# Tuning a minibinder against a HEPN domain

The surface this binder covers is a patchwork of helices and loops on a HEPN domain-containing protein from a Saprospiraceae bacterium. Phenylalanines, leucines and valines lie there alongside asparagines and charged residues. The binder, 67 residues long, meets them with its first and third helices.

Target sequence: MVNQNVQQLLAEGSDLVHFAEQELTRANEDVVTFLACNNIKRAINNYLSAYIESNGLNTPHNPTPDNLLRMCQSLDKKFANLDFHALSCSHEKGANNFCLEVEHVQECLDLAYMTRNLVIDKIKI

Starting binder: SEAAAVDSLIRQYASLRRRVRRDKDGGEKALLAEQIQQLIERIKRRPSTQARDLREAAELLLAAVNQ

Backbone model:
């Protein structure tokens, strides 16, 4: 039986992915890419935290994709295959530019899928 | 539902963002700033993390209009 907190982290991660997917269905000019990207980063945090907690460990106080990934890598080398350089949700070009390009957000979403699939594969149930 | 409320606010934000982008002369700056501020107040009533992110985006849009 999988820990109830682990299952909740995975379910919340999937909800965050669904929010980002829904955002990407809007017309391109209406997409709020900052929101989608932030939800994707939170989903990745949830997936990595689920893996860490499934191993009986505590997550850091200020979890980030990077510090969570480093913990996961110390537990299983397969997590070194995840490349988080695509996770950028900061402003680009000038004061008023909130928008990451939709293609960049799609790359981030694909990374969240890869992270979820690896975590699900590695969680021992 | 919180999800429906936040989706409505996202659409209002996107509409205001389009109007800001179209206002090349700045002729609607005061009106747009007022409407963005009213949107921020509506967003503040929502407890979700998505609403908090949207508030940040709206505050940056307001700052951009006021420059």
């Amino acid at each position: 039986m999988v820990n109830q907190n682990v299952q909740q982290l995975l379910a919340e991660g999937s909800d965050l992915v669904h929010f980002a997917e829904q955002e990407l269905t809007r017309a391109n000019e209406d997409v709020v890419t900052f929101l989608a990207c932030n939800n994707i980063k939170r989903a990745i945090n949830n997936y990595l935290s689920a893996y860490i907690e499934s191993n009986g460990l505590n997550t850091p106080h200020n979890p980030t994709p990077d510090n969570l990934l480093r913990m996961c890598q110390s537990l299983d080398k397969k997590f070194a295959n995840l490349d988080f350089h695509a996770l950028s949700c900061s402003h680009e070009k000038g004061a008023n530019n909130f928008c990451l390009e939709v293609e960049h957000v799609q790359e981030c979403l694909d990374l969240a899928y890869m992270t979820r699939n690896l975590v699900i594969d590695k969680i021992k149930i | 539902s919180e999800a429906a409320a936040v989706d409505s606010l996202i659409r209002q934000y996107a509409s205001l963002r389009r109007r800001v982008r179209r206002d090349k002369d700045g002729g609607e700056k005061a009106l747009l700033a007022e409407q963005i501020q009213q949107l921020i107040e509506r967003i503040k009533r929502r407890p979700s993390t998505q609403a908090r992110d949207l508030r940040e985006a709206a505050e940056l849009l307001l700052a951009a209009v006021n420059q």

All structures and shifts in binding described here come from computation, and none has been checked by experiment. Every replacement is made in the binder.

## Round 1: Ile10→Lys and Leu60→Gln

With Ile10→Lys and Leu60→Gln, the design is expected to be a weaker binder than the start. On helix 1, Lys10 gains a salt bridge to the target's Glu23 but gives up isoleucine's contact with Phe19. On helix 3, Gln60 reaches target Phe34, while the binder's Gln50 and Asp53 lose hydrogen bonds. Placing a charge beside hydrophobic residues may cost more than the bridge repays. The start remains the baseline, the design to beat.

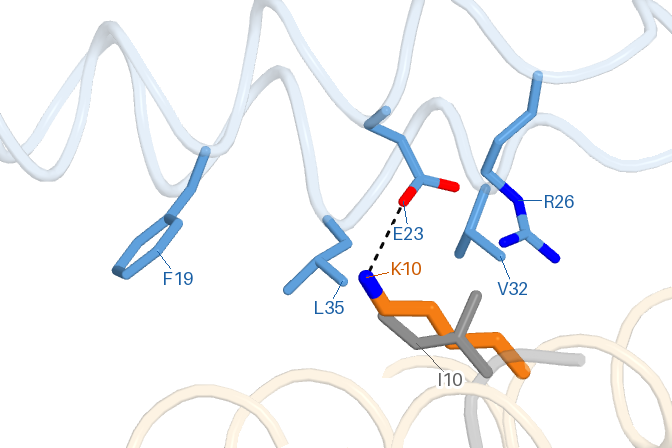
Ile10→Lys near target Phe19, Glu23 and Leu35, with the old side chain gray, the new one orange and target residues blue. Throughout, dashed lines are the polar contacts of just the one model drawn; the text follows the consensus of the predictions, so the two can differ.

## Round 2: Arg11→Lys, Thr49→Val and Leu60→Phe

Together, Arg11→Lys, Thr49→Val and Leu60→Phe are expected to make a stronger binder. Leu60 only grazes the target's His91, whereas Phe60 rests against Ala95 and Phe98. Val49 keeps threonine's contact with target Arg42, and Lys11 hardly meets Arg26, perhaps easing repulsion. The aromatic contact is a plausible contributor, though its effect is not isolated. All three enter the baseline.

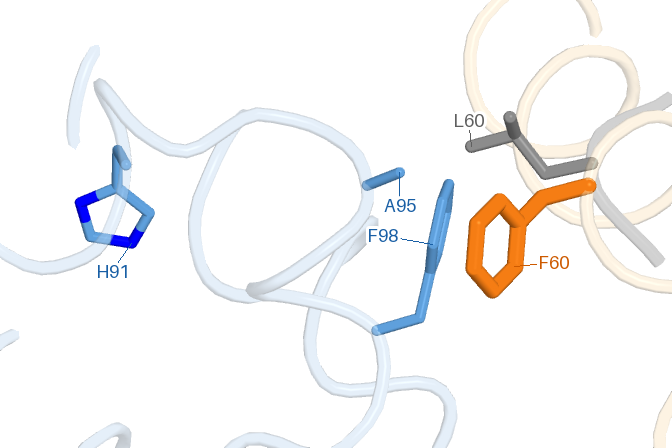
Leu60→Phe beside the target's His91, Ala95 and Phe98.

## Round 3: Lys11→Arg and Gln50→Ser

A stronger binder is expected from Lys11→Arg with Gln50→Ser. The restored Arg11 still lies near the target's positive Arg26, but now leans on it, forms a salt bridge with Glu23 and hydrogen-bonds to the Asp30 backbone. Arginine's broad tip can serve several partners, which may outweigh the hydrogen bond to target Asn39 that the short Ser50 loses. Both replacements carry forward.

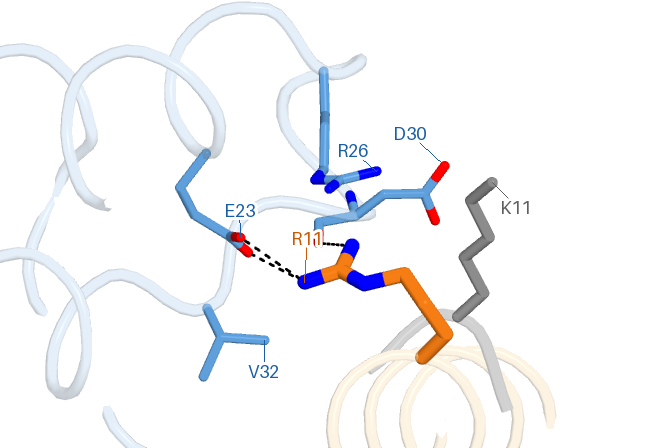
Lys11→Arg among target Glu23, Arg26, Asp30 and Val32.

## Round 4: Asp7→Gly and Glu56→Met

The variant carrying Asp7→Gly and Glu56→Met is expected to be a much weaker binder, and is dropped. It cannot be placed reliably on the target. Both original residues make only glancing contacts, which do not explain the loss, although flexible glycine might destabilize helix 1.

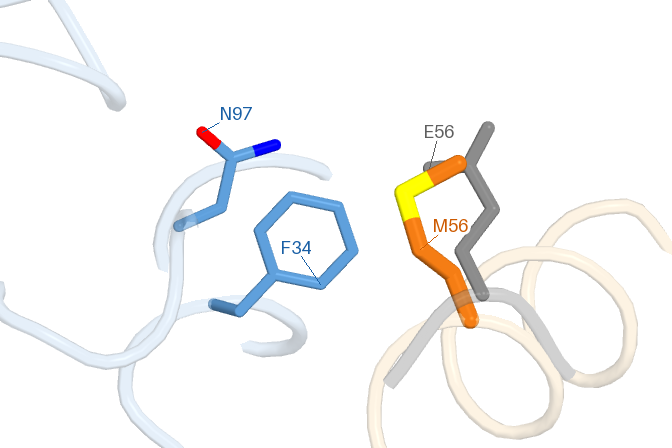
Glu56→Met with target Phe34 and Asn97.

## Round 5: Ser50→Gln and Ala57→Leu

Pairing Ser50→Gln with Ala57→Leu is expected to give a stronger binder. Gln50 recovers its hydrogen bond to the target's Asn39. Where Ala57 touches only target Phe98, leucine spans Phe34, Leu35 and Phe98, apparently filling hydrophobic space. Either gain could matter, and the pair joins the baseline.

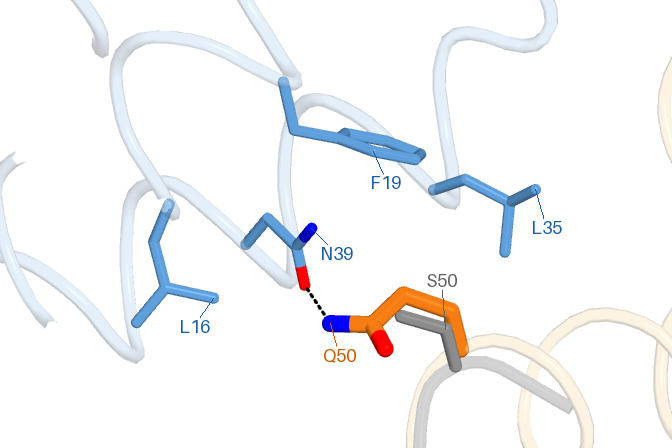
Ser50→Gln near target Leu16, Phe19, Leu35 and Asn39.

## Round 6: Val49→Gln and Gln50→His

After Val49→Gln and Gln50→His, the design is expected to be a far weaker binder. Locally, little changes: Gln49 still meets target Arg42, and His50 hydrogen-bonds to Asn39 while touching Phe19. On the binder's first helix, however, Arg11 loses its salt bridge, packing and backbone bond, suggesting that the disturbance travels across the interface. The baseline stands.

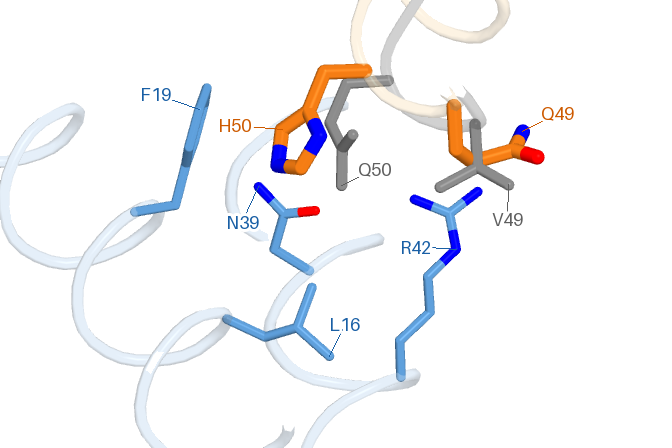
Gln50→His and Val49→Gln with target Phe19, Asn39 and Arg42.

## Round 7: Arg11→His and Tyr13→Phe

Arg11→His plus Tyr13→Phe is expected to yield a much weaker binder. Phe13 retains tyrosine's contact with target Val32, but His11 trades arginine's network for a hydrogen bond to Arg26, and the binder shifts. Histidine, shorter and usually neutral, probably cannot span the same partners. Neither replacement is kept.

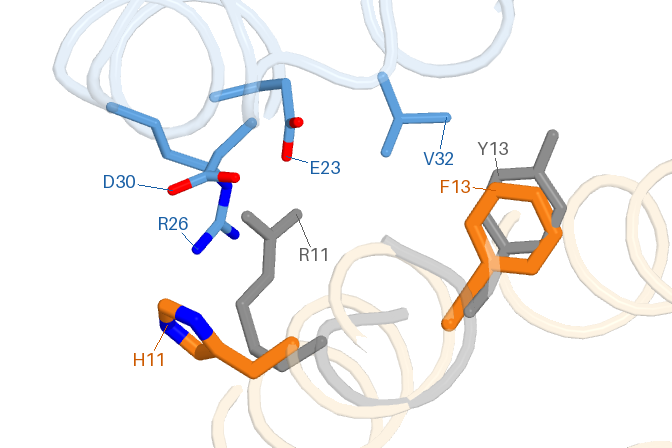
Arg11→His and Tyr13→Phe beside target Glu23, Arg26, Asp30 and Val32.

## Round 8: Arg18→Gln and Val49→Gln

The expectation for Arg18→Gln with Val49→Gln is a weaker binder. Gln18 exchanges a salt bridge to target Asp30 for a hydrogen bond to the Glu29 backbone, removing a positive charge that likely suits this acidic spot. Gln49 stays against target Arg42, while the binder's Gln50 and Asp53 lose some packing. The baseline is unchanged.

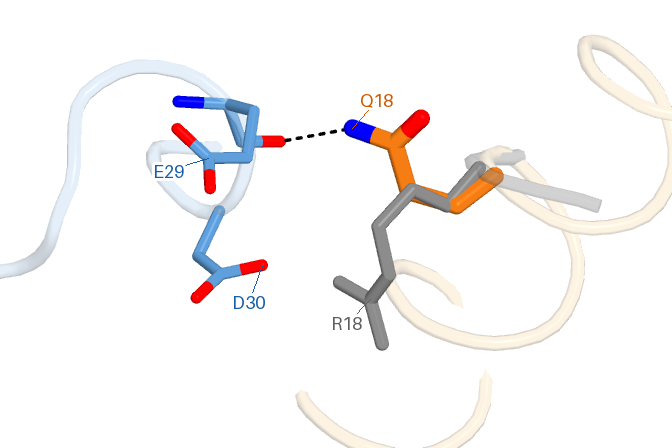
Arg18→Gln next to target Glu29 and Asp30.

## Round 9: Arg17→Gln and Leu57→Ala

A far weaker binder is expected when Arg17→Gln accompanies Leu57→Ala. In the baseline, Arg17 hydrogen-bonds to the target backbone at Glu29 and Val31, and Leu57 covers hydrophobic surface. Shortening both may remove two anchors, but the modelled complex is too uncertain to tell. Both are set aside.

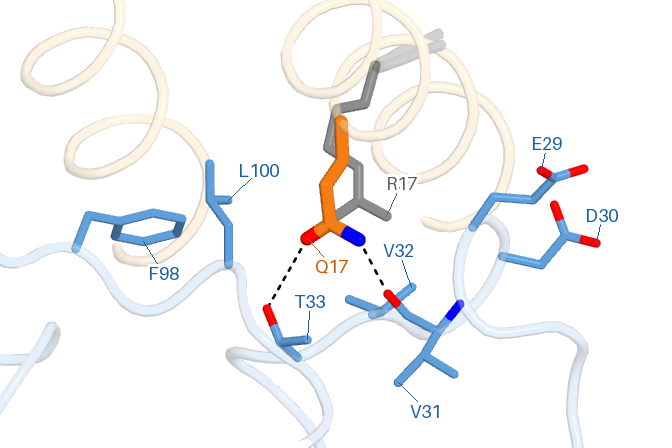
Arg17→Gln with target residues including Glu29, Asp30 and Val31.

## Round 10: Arg17→Phe, Arg18→His and Leu54→Lys

Combining Arg17→Phe, Arg18→His and Leu54→Lys is expected to produce a much weaker binder. No dependable bound arrangement emerges. Two positive charges disappear near the target's Glu29 and Asp30, and another appears where leucine meets target Leu35. Either mismatch could hurt, and the baseline holds.

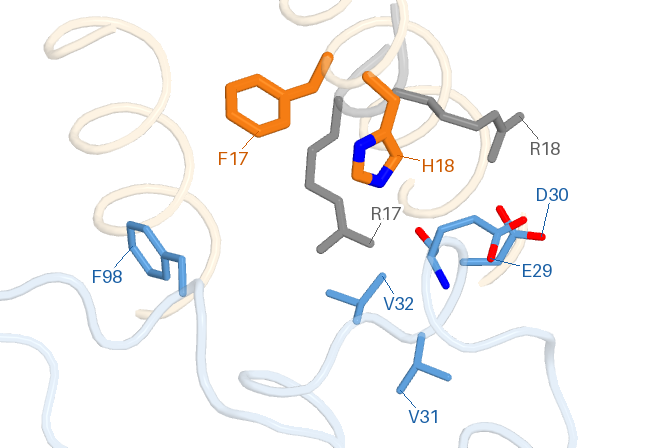
Arg17→Phe and Arg18→His, overlaid on the baseline pose, near target Glu29, Asp30 and Val31.

## Round 11: Arg11→Gln and Arg17→Asp

With Arg11→Gln and Arg17→Asp, a much weaker binder is expected, so neither stays. Its position on the target is unresolved. Neutral glutamine cannot reproduce the salt bridge to target Glu23, and aspartate would plausibly be repelled by Glu29 and Asp30.

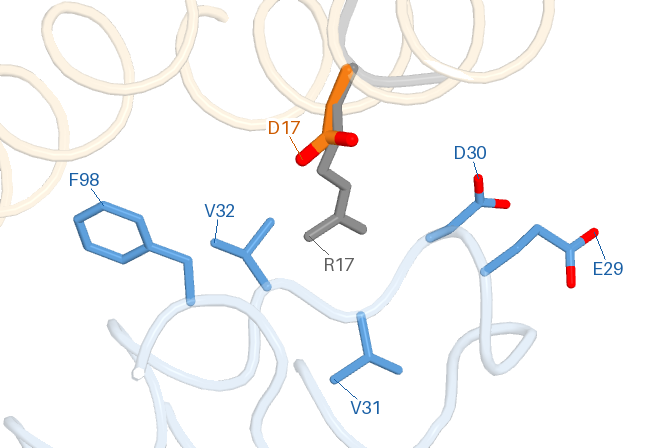
Arg17→Asp, overlaid on the baseline pose, beside target Glu29, Asp30 and Val31.

## Round 12: Arg17→Phe and Phe60→Gln

The design bearing Arg17→Phe and Phe60→Gln is expected to be a far weaker binder. It docks differently, with Phe17 against target Asp30 and Val32, but the ring cannot donate arginine's hydrogen bonds. Gln60 loses target Phe98 and finds no lasting partner. Both helices seem to lose a foothold, and the variant is discarded.

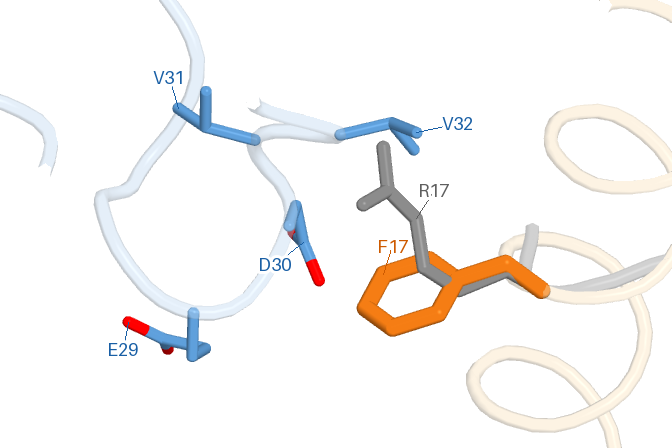
Arg17→Phe near target Asp30 and Val32, with the baseline binder laid onto the new pose.

## Round 13: Arg11→His and Arg17→Ala

Arg11→His and Arg17→Ala are expected to leave a much weaker binder. His11 only hydrogen-bonds to target Arg26, Ala17 makes no consistent contact, and the binder's Ile10 slips off target Phe19 and Val32. Both new side chains appear too short for their predecessors' roles. The baseline keeps its arginines.

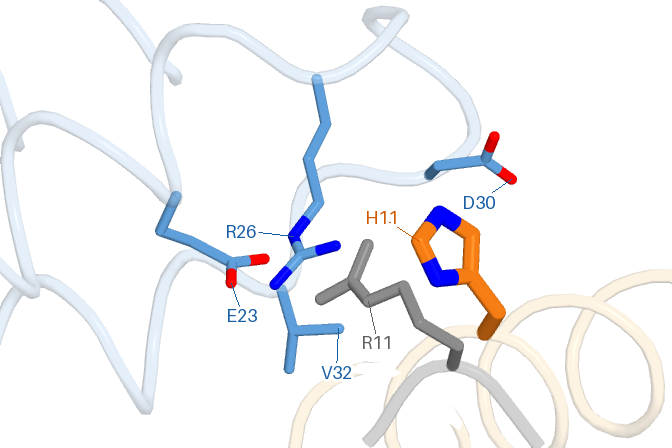
Arg11→His among target Glu23, Arg26, Asp30 and Val32.

## Round 14: Arg17→Val and Phe60→Ile

From Arg17→Val and Phe60→Ile comes a design expected to be a far weaker binder. In a shifted pose, Val17 touches target Val32 without arginine's backbone bonds, and Ile60 fails to hold Phe98. Hydrophobic character alone seems insufficient for this pair of positions, and neither replacement is adopted.

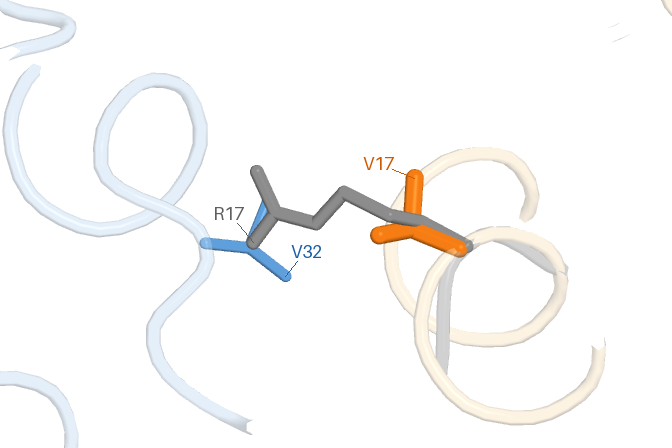
Arg17→Val beside target Val32, with the baseline binder laid onto the new pose.

## Round 15: Ala14→Phe and Arg17→Tyr

Introducing Ala14→Phe and Arg17→Tyr is expected to make a much weaker binder, and the baseline stays. Ala14 only brushes the target's Asp30 and Val32, so two rings a helical turn apart may crowd that area while sacrificing arginine's bonds. Without a trustworthy model of the complex, this remains conjecture.

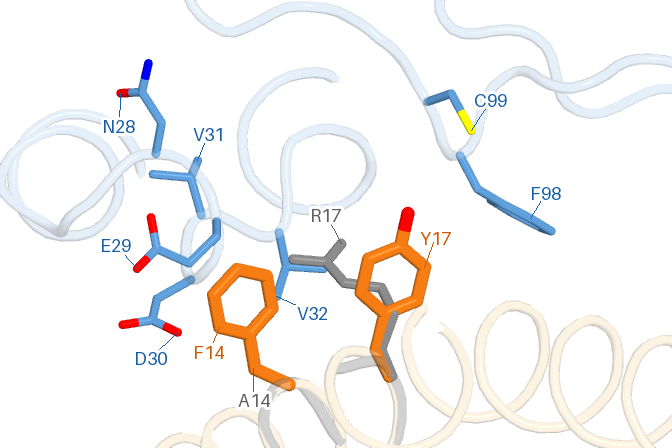
Arg17→Tyr and Ala14→Phe, overlaid on the baseline pose, near target Glu29, Asp30, Val31 and Val32.

## Round 16: Arg11→Gln, Arg17→His and Glu56→Phe

A far weaker binder is expected from Arg11→Gln, Arg17→His and Glu56→Phe. The binder sits differently, with His17 against target Val32, while Gln11 and Phe56 merely skim Leu35 and Phe98, respectively. These contacts seem a poor exchange for the arginines' polar bonds, and none of the replacements is retained.

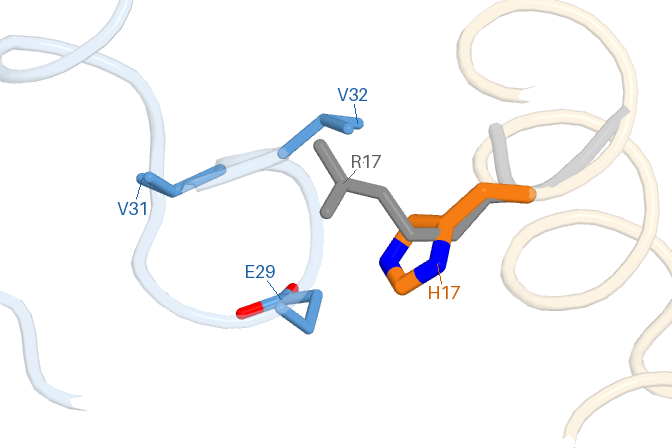
Arg17→His near target Glu29, Val31 and Val32, with the baseline binder laid onto the new pose.

## What this target wants

The best design overall comes from round 5: SEAAAVDSLIRQYASLRRRVRRDKDGGEKALLAEQIQQLIERIKRRPSVQARDLRELAEFLLAAVNQ

It differs from the start by Thr49→Val, Ala57→Leu and Leu60→Phe. It is expected to be a much stronger binder, and its interface is modelled with confidence.

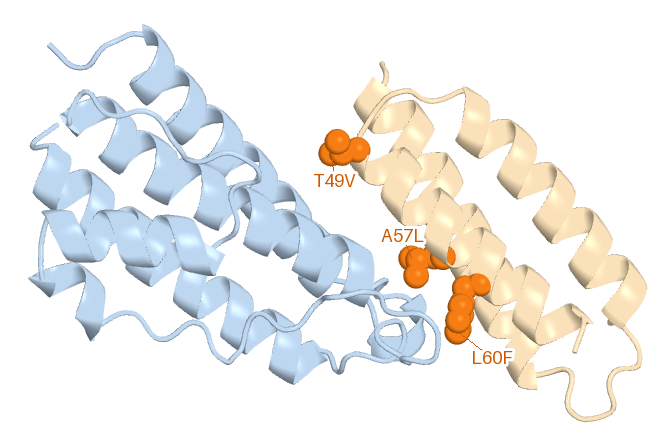
The final complex, with the target pale blue, the binder pale orange and side chains that differ from the start as orange spheres.

On helix 1, the predictions favor long, positive hydrogen-bond donors: Arg11 for the target's Glu23 and Asp30 backbone, Arg17 for the Glu29 and Val31 backbone, and Arg18 for the Asp30 side chain. Every variant lacking Arg17 is predicted to bind far more weakly, though each also carries another replacement. Nearby, Ile10 supplies hydrophobic cover for target Phe19, Val32 and Leu35.

On helix 3, they favor substantial hydrophobic side chains, with Leu54, Leu57 and Phe60 together covering the target's Phe34, Leu35 and Phe98. Alongside them, Val49 rests on target Arg42, Gln50 bonds to Asn39, and Asp53 pairs with Asn38 and Arg42.

Because the replacements come in groups, individual lessons are inferences. Overall, the predictions argue against putting lysine at hydrophobic contacts, trimming positions 57 and 60, or exchanging the interface arginines for short, aromatic or acidic side chains.